# A nanobody interface on a Bacillota acyltransferase

The target is an acyltransferase from Bacillota, possibly a single domain of the enzyme. The site addressed by the nanobody (VHH) spans several strands and their neighbouring loops.

Target sequence: MLYRNTGLYLDSNQAVIEIGDHTFLNRRSEILCKQNVRIGSHCAISWDVTITDTDYHELEGTETTSPVVIGDHVWIGCRATILKGVTIGPGAVVAAGAVVSKDVPARTLVAGVPAKPIRDNVIWSL

Starting nanobody: QVQLQESGGGLVQAGGSLRLSCAASGSLANAYRRGWYRQAPGKQREFVAISFGEGGMVAGSVKGRFTISRDNAKNTVYLQMNSLEPEDTAVYYCNVRLNGENYWGQGTQVTVSA

This is the structural model for those sequences.
Amino acid sequence: MLYRNTGLYLDSNQAVIEIGDHTFLNRRSEILCKQNVRIGSHCAISWDVTITDTDYHELEGTETTSPVVIGDHVWIGCRATILKGVTIGPGAVVAAGAVVSKDVPARTLVAGVPAKPIRDNVIWSL
Amino acid sequence: QVQLQESGGGLVQAGGSLRLSCAASGSLANAYRRGWYRQAPGKQREFVAISFGEGGMVAGSVKGRFTISRDNAKNTVYLQMNSLEPEDTAVYYCNVRLNGENYWGQGTQVTVSA
């Protein structure tokens, strides 16, 4: 389910966005995809979230674009940013306002800018 | 010591099929995100496919032709390549992405003749 003013931006002819069953993106959330972004099933993507698989511009010594993978049953808090190449494991929680530049293990709560692990073995529900 | 070992490359005519295998060992054997990239001569290495948990996805350019699967008992990820085209000619690299780092196999050549 895509709520009001959500954006799915396919910024190349070969870009692919995949969103699993029973996942929603709330108001004004955006996916900016140049290569691949996959979001699993039963995810809650809150409002004003940005998910991007690309930096769009080169920083020497780094990759510019890399697929983003978000597992099943992930909760992404409002105004969070998910950056290129990040893998978020199933059942993870991204706190509101977090900027995620590194992988998030399954069932882990991360928070902050840059996001860091706060708690393991979390359980969340709708 | 090789932690990622590719096999299954070769020469095939257009329209044909190949199956690539990547066996992982050591710390990489249990990686959640395992996949394939490729590099044609004079081009940058590009994403082809990844397996993650029970799921997988492929690049848009190969969607419908390539599929990725895995065998947990053998710590092996497979790339099934069907309806091969000359543009698929490249060195194919097994990949693990773990904690923002990429780990690579040595590569296997795939050549698709017209």
């Amino acid at each position: 389910m895509l709520y009001r003013n959500t954006g799915l931006y396919l910024d190349s002819n070969q870009a692919v966005i995949e969103i699993g069953d029973h996942t929603f993106l709330n108001r004004r959330s955006e996916i900016l995809c140049k290569q691949n972004v996959r979001i699993g099933s039963h995810c809650a993507i809150s409002w004003d979230v940005t998910i991007t698989d690309t930096d769009y511009h080169e920083l020497e010594g780094t990759e510019t674009t890399s697929p983003v993978v978000i597992g099943d049953h992930v909760w992404i808090g409002c105004r969070a940013t998910i950056l290129k190449g990040v893998t978020i494991g199933p059942g993870a929680v991204v706190a509101a306002g977090a900027v995620v530049s590194k992988d998030v293990p399954a069932r882990t709560l991360v928070a902050g800018v840059p996001a860091k692990p706060i708690r393991d073995n979390v359980i969340w529900s709708l | 010591q090789v932690q990622l070992q590719e096999s299954g490359g070769g020469l095939v005519q257009a329209g044909g099929s190949l199956r690539l295998s990547c066996a992982a060992s050591g710390s990489l054997a249990n990686a959640y995100r395992r996949g394939w990239y490729r590099q044609a001569p004079g081009k940058q290495r590009e994403f082809v496919a990844i397996s993650f948990g029970e799921g997988g996805m492929v690049a848009g350019s190969v969607k419908g032709r390539f599929t990725i699967s895995r065998d947990n008992a053998k710590n092996t990820v497979y790339l099934q390549m069907n309806s091969l085209e000359p543009e698929d000619t490249a060195v194919y690299y097994c990949n693990v992405r773990l904690n923002g780092e990429n780990y690579w196999g040595q590569g296997t050549q795939v050549t698709v003749s017209a």

All structures and binding outcomes here are predictions drawn from modelled interfaces, not measurements. Residues are numbered sequentially along each chain, without an antibody numbering scheme. Each candidate carries binder mutations made on the running best, initially the starting nanobody.

## The CDR arginines and their neighbours

Carrying Arg33Val and Arg97Ser, the nanobody is predicted to be a far weaker binder than the running best. Arg33, in CDR1, hydrogen-bonds to target Thr87 and the Pro67 backbone. Arg97, in CDR3, forms a salt bridge with target Glu63 and bonds to the Gly85 backbone. The short replacements probably cannot reach these partners, although the candidate yields no reliable pose to inspect.

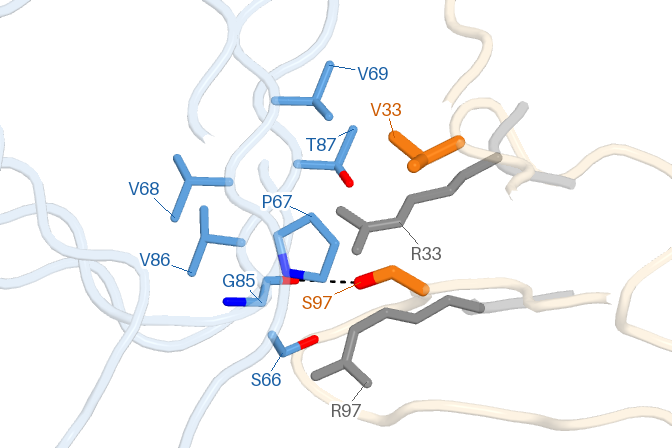
Arg33Val and Arg97Ser near target Pro67, Gly85 and Thr87, with old side chains gray, new ones orange and target residues blue. Here and below, any dashes link polar atoms that lie close in one sampled model; the discussion ignores those that don't recur across predictions.

Computationally, the candidate with Ile50Val binds less well than the running best. This CDR2 isoleucine only grazes target Pro67 and Val69, and valine makes no lasting contact. Binder Arg33 gains packing on target Val69, so the contacts do not clearly explain the loss.

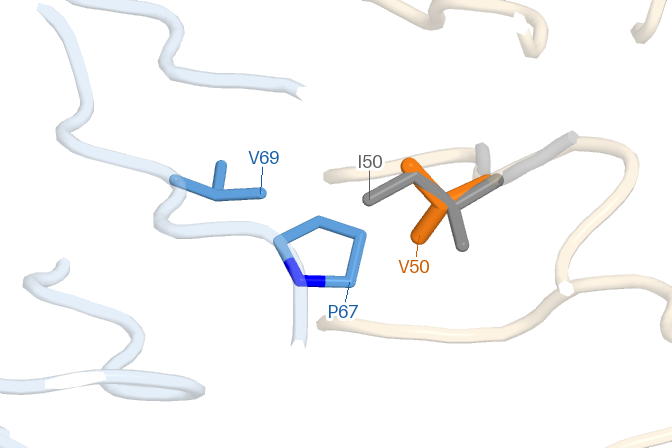
Ile50Val beside target Pro67 and Val69.

The prediction for Arg33Leu with Val58Phe is a large loss. Leucine cannot supply the arginine's hydrogen bonds to target Pro67 and Thr87. Val58, in CDR2, bonds to target Asn36 through its backbone, which phenylalanine could also do. Suspicion therefore falls on position 33, but the complex is too uncertain to confirm it.

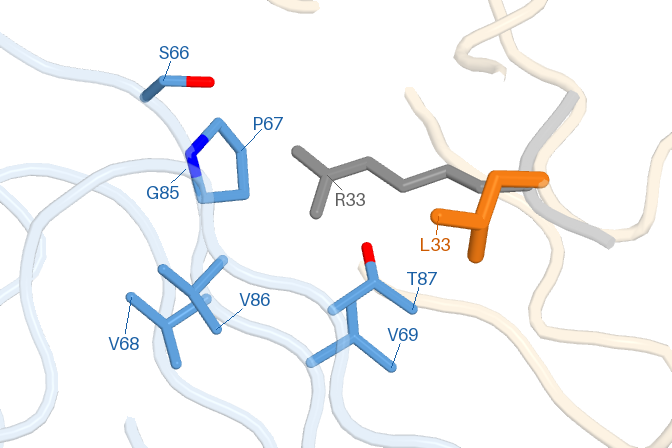
Arg33Leu, laid onto the earlier design's pose, near target Pro67, Gly85 and Thr87.

Together, Arg33Asp and Arg97Lys are expected to make the nanobody bind worse. Lysine retains the positive charge that pairs with target Glu63, whereas aspartate puts a short, negative acceptor where arginine donates a hydrogen bond to the target's Pro67 backbone. That mismatch is a plausible cause, though no dependable pose emerges.

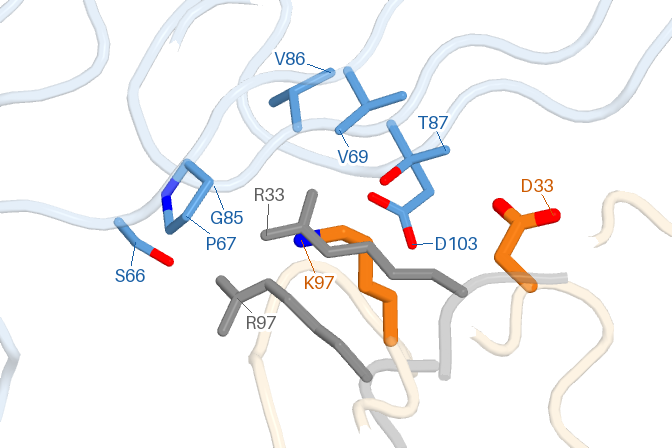
Arg33Asp and Arg97Lys with target Pro67, Gly85, Thr87 and Asp103.

With Tyr32Val and Phe52Tyr, predicted binding stays about level. Valine gives up the CDR1 tyrosine's packing on target Thr87 and Pro90, while position 52, in CDR2, keeps target Val69 but leaves Arg38. Among other shifts, binder Tyr37 gains a hydrogen bond to target Ser66 and binder Arg33 settles against target Gly85, perhaps offsetting the losses. Neither mutation is kept.

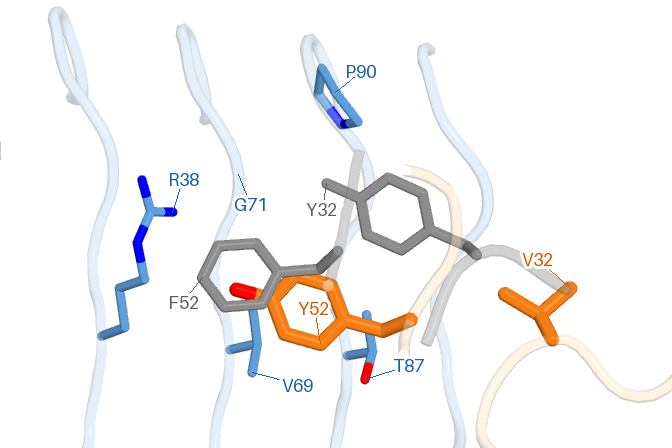
Tyr32Val and Phe52Tyr with target Arg38, Val69, Thr87 and Pro90.

Carrying Arg97Tyr alone, the nanobody is predicted to be a much weaker binder. Tyrosine cannot reproduce the salt bridge to target Glu63, and its bulky ring may fit poorly where the flexible arginine lies against target Gly85. The candidate cannot be placed with confidence, so charge and shape remain entangled.

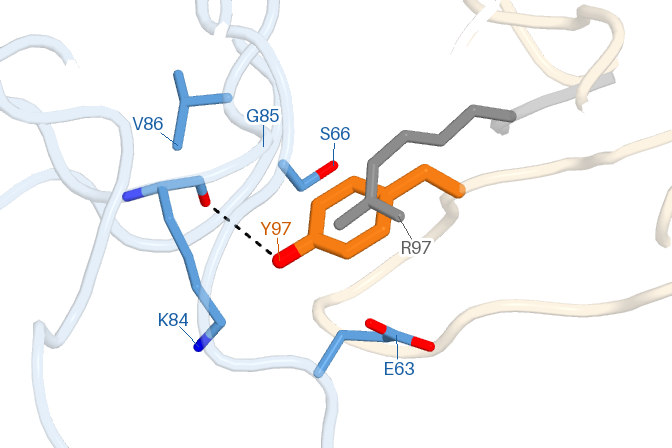
Arg97Tyr near target Glu63, Lys84 and Gly85.

## The CDR3 loop and the CDR2 face

Computationally, the Gly100Ser candidate binds better than the running best and takes its place. In CDR3, glycine merely brushes target Asp103, whereas serine hydrogen-bonds to it through its own backbone and also bonds to the aspartate's backbone. Binder Arg97 switches its salt bridge from target Glu63 to Asp103, binder Asn99 releases Asp103, and binder Ile50 now rests on target Pro67. A small polar residue appears to organize the loop around the aspartate.

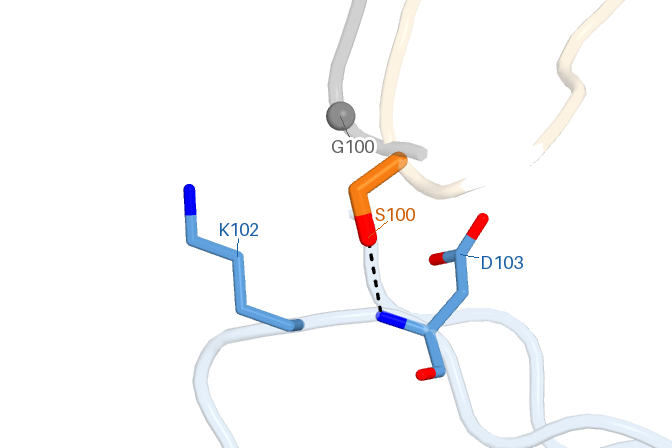
Gly100Ser beside target Lys102 and Asp103.

For Phe52Tyr with Val58Phe, the prediction is a loss. Tyrosine keeps the packing on target Arg38 and Val69 and adds a hydrogen bond to Arg38, while position 58 retains its backbone bond to target Asn36. Binder Met57 also gains target Val69, and framework Lys63 forms a salt bridge with target Glu18. These added contacts leave the decline unexplained.

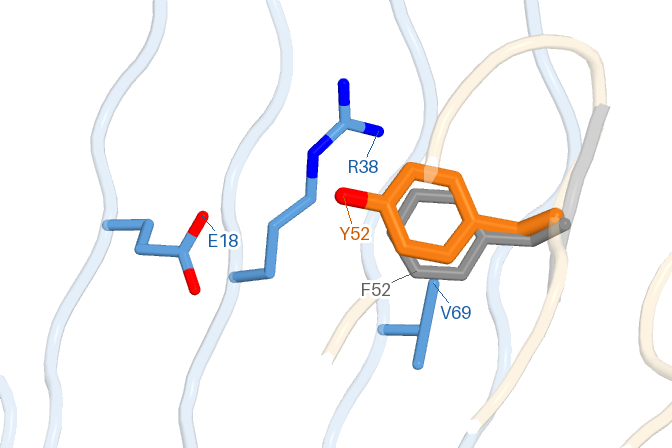
Phe52Tyr with target Glu18, Arg38 and Val69.

Val58Phe and Ser100Trp are expected to make binding far worse. No trustworthy pose shows whether the backbone bond to target Asn36 survives. Tryptophan removes the serine hydroxyl and may crowd the loop's close approach to target Asp103, although its effect is not isolated.

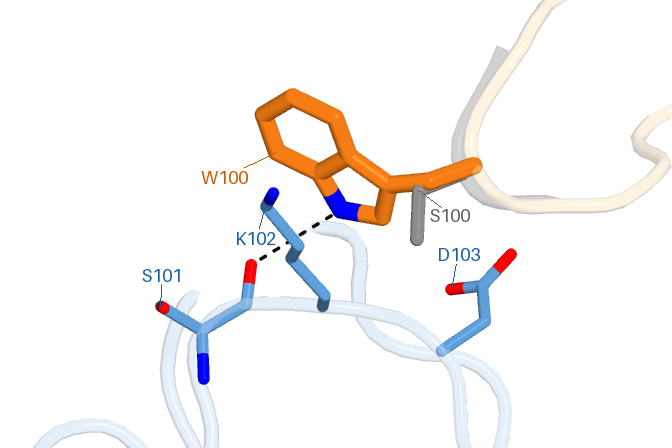
Ser100Trp near target Ser101, Lys102 and Asp103.

With Phe52Glu and Arg97Glu, predicted binding falls steeply. The first puts a charge where a ring covers hydrophobic target Val69, and the second turns the salt bridge with target Asp103 into likely repulsion. Either could contribute, and the binding geometry is unresolved.

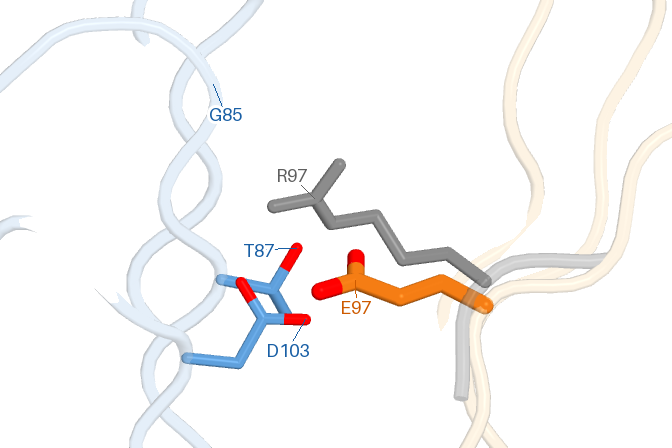
Arg97Glu, laid onto the earlier design's pose, near target Gly85, Thr87 and Asp103.

Carrying Phe52Tyr and Val58Tyr, the nanobody is modelled as a weaker binder than the running best. Tyr52 again bonds to target Arg38, position 58 holds target Asn36, and binder Met57 gains target Val69. The contacts offer no evident cause, though a new hydrogen bond need not repay the cost of stripping water from its partners.

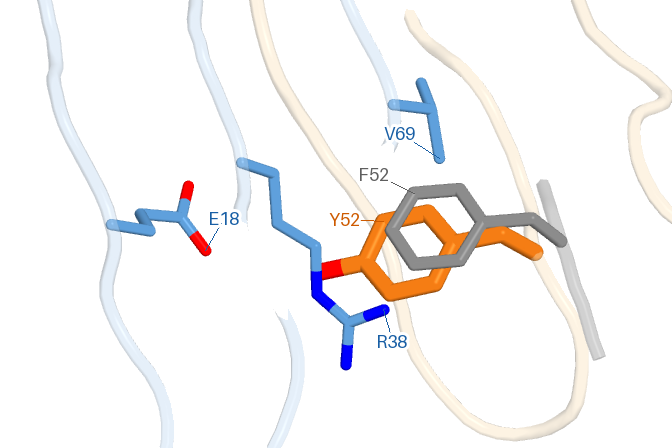
Phe52Tyr beside target Arg38 and Val69, with Glu18 also drawn.

Computationally, the candidate with Arg33Lys and Ala59Gly compares very unfavorably with the running best. Arg33 here both lies against and hydrogen-bonds to target Thr87, while Ala59 scarcely meets target Asn36. Lysine preserves the charge but lacks arginine's flat, multi-donor head, and glycine may loosen CDR2. Without a credible pose, both explanations are tentative.

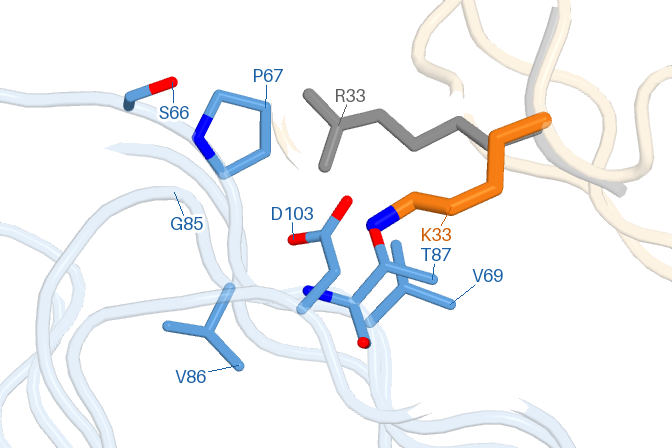
Arg33Lys, laid onto the earlier design's pose, near target Pro67, Gly85 and Thr87.

The prediction for Ile50Ala with Val58Phe is a gain, and both are carried forward. Alanine withdraws from target Pro67, and binder Met57 now covers that proline and Val69. Phe58 keeps the backbone bond to target Asn36, and binder Lys63 pairs with target Glu18, although some packing on target Thr87 and Gln35 is lost.

Alanine may make room for the methionine. Yet shortening position 50 to valine is unfavorable, and the Val69 and Glu18 contacts also arise in the unsuccessful Phe52Tyr and Val58Phe candidate, so credit belongs only to the pair.

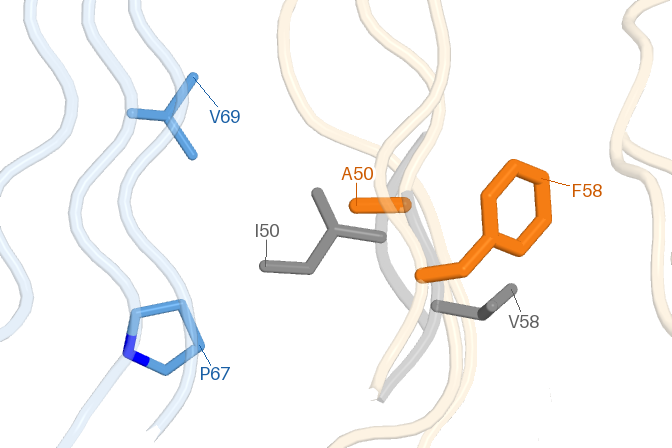
Ile50Ala and Val58Phe with target Pro67 and Val69.

## Position 52 and the surrounding loops

Phe52Tyr and Ser100Trp are expected to weaken binding greatly. In the running best, Phe52 lies against target Arg38 and Val69, and Ser100 fits closely against target Asp103. As with the earlier tryptophan candidate, no convincing pose forms, which suggests that position 100 has little room for bulk.

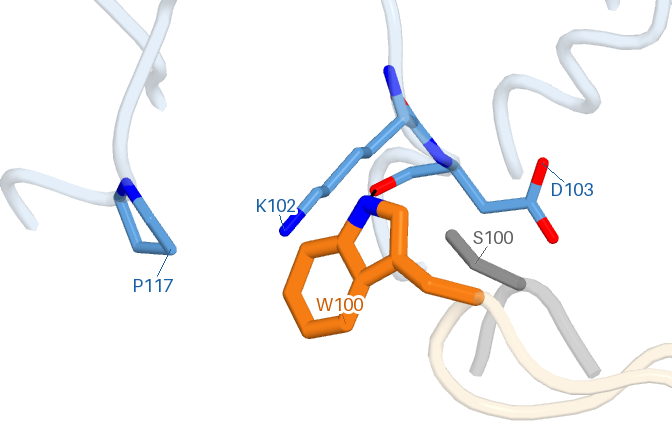
Ser100Trp with target Lys102, Asp103 and Pro117.

With Tyr32Leu and Phe52Tyr, predicted binding drops sharply. Tyr32 spreads over target Thr87, Gly89 and Pro90, whereas leucine only skims Thr87. Tyr52 adds its bond to target Arg38, but binder Arg97 leaves target Asp103 for Glu63, and binder Ser100 loses its packing on Asp103. Because Tyr32Val with Phe52Tyr is tolerated in the starting design, the cost of losing this ring seems to depend on the replacement or the surrounding sequence.

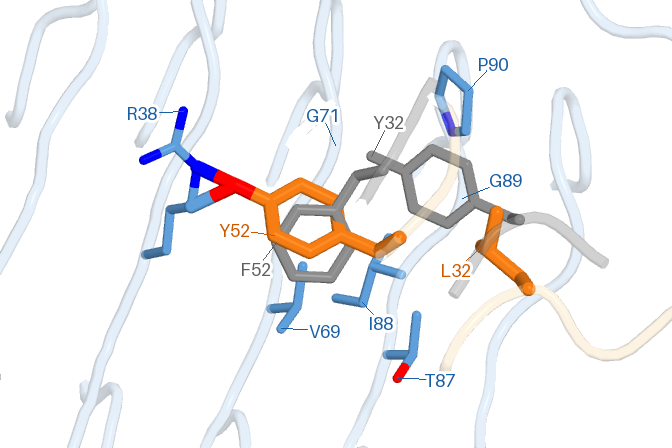
Tyr32Leu and Phe52Tyr with target Arg38, Val69, Thr87, Gly89 and Pro90.

Carrying Phe52Tyr and Glu101Asp, the nanobody is predicted to be a weaker binder. Neither acid at CDR3 position 101 makes a persistent target contact. Tyr52 bonds to target Arg38 while binder Met57 loses its packing there, possibly a poor exchange, though an indirect effect of Asp101 cannot be excluded.

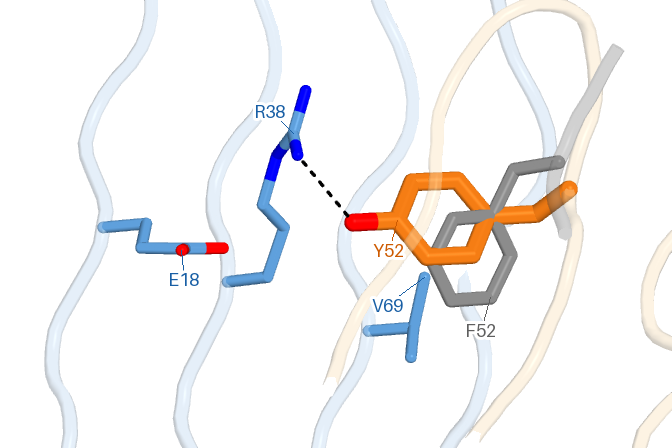
Phe52Tyr near target Glu18, Arg38 and Val69.

Computationally, the candidate with Phe52Leu and Arg97His binds better than the running best, and both mutations are retained. Leucine preserves the packing on target Arg38 and Val69, so that contact needs no aromatic ring. Histidine gives up the salt bridge to target Asp103 and the bond to the Gly85 backbone, instead hydrogen-bonding to Asp103 and resting against it. Its compact polar ring may suit a loop already held close by Ser100, but neither mutation is tested alone.

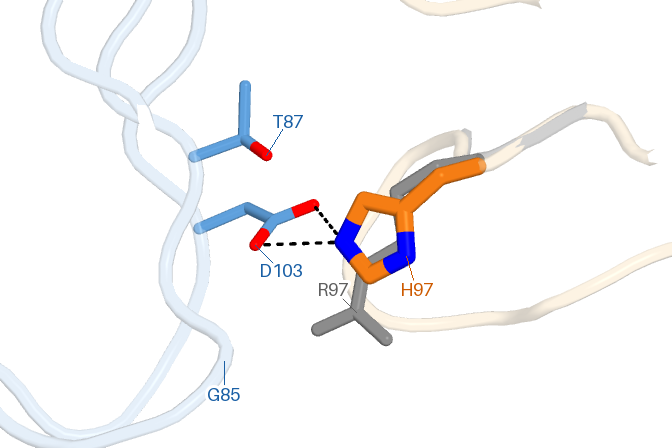
Arg97His with target Gly85, Thr87 and Asp103.

## The whole interface

This last candidate is the best overall. It carries Ile50Ala, Phe52Leu, Val58Phe, Arg97His and Gly100Ser, has a confidently modelled interface, and is predicted to bind far better than the starting nanobody.

Final nanobody: QVQLQESGGGLVQAGGSLRLSCAASGSLANAYRRGWYRQAPGKQREFVAASLGEGGMFAGSVKGRFTISRDNAKNTVYLQMNSLEPEDTAVYYCNVHLNSENYWGQGTQVTVSA

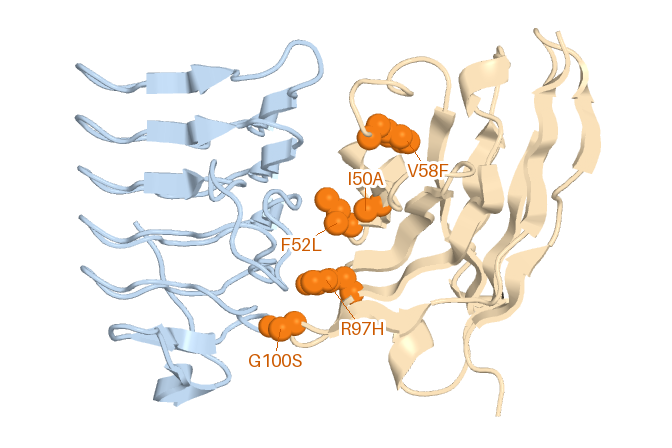
The final complex, with the target pale blue, the binder pale orange and side chains that differ from the start as orange spheres.

The predictions favor compact hydrogen-bonding residues around target Asp103. Binder Ser100 has the clearest support, as it improves predicted binding by itself. Position 97 accommodates arginine or, alongside Leu52, histidine.

Over target Arg38, Pro67 and Val69, they favor nonpolar CDR2 packing from Leu52 and Met57, with Ala50 and Phe58 taken together. CDR2 backbone bonds hold target Asn36 and Arg38, and the framework adds Phe47 against target Pro67 and Lys63 opposite target Glu18. In CDR1, they favor keeping Arg33 bonded to target Thr87 and, less certainly, Tyr32 over target Thr87 and Pro90.

The predictions discourage Ile50Val and Arg97Tyr, each tested singly. Evidence from paired mutations also argues against replacing Arg33, placing tryptophan at position 100, or introducing acids at positions 52 and 97. No candidate containing Tyr52 improves predicted binding, even when it gains a hydrogen bond, so an extra contact is not by itself a reason to keep a mutation.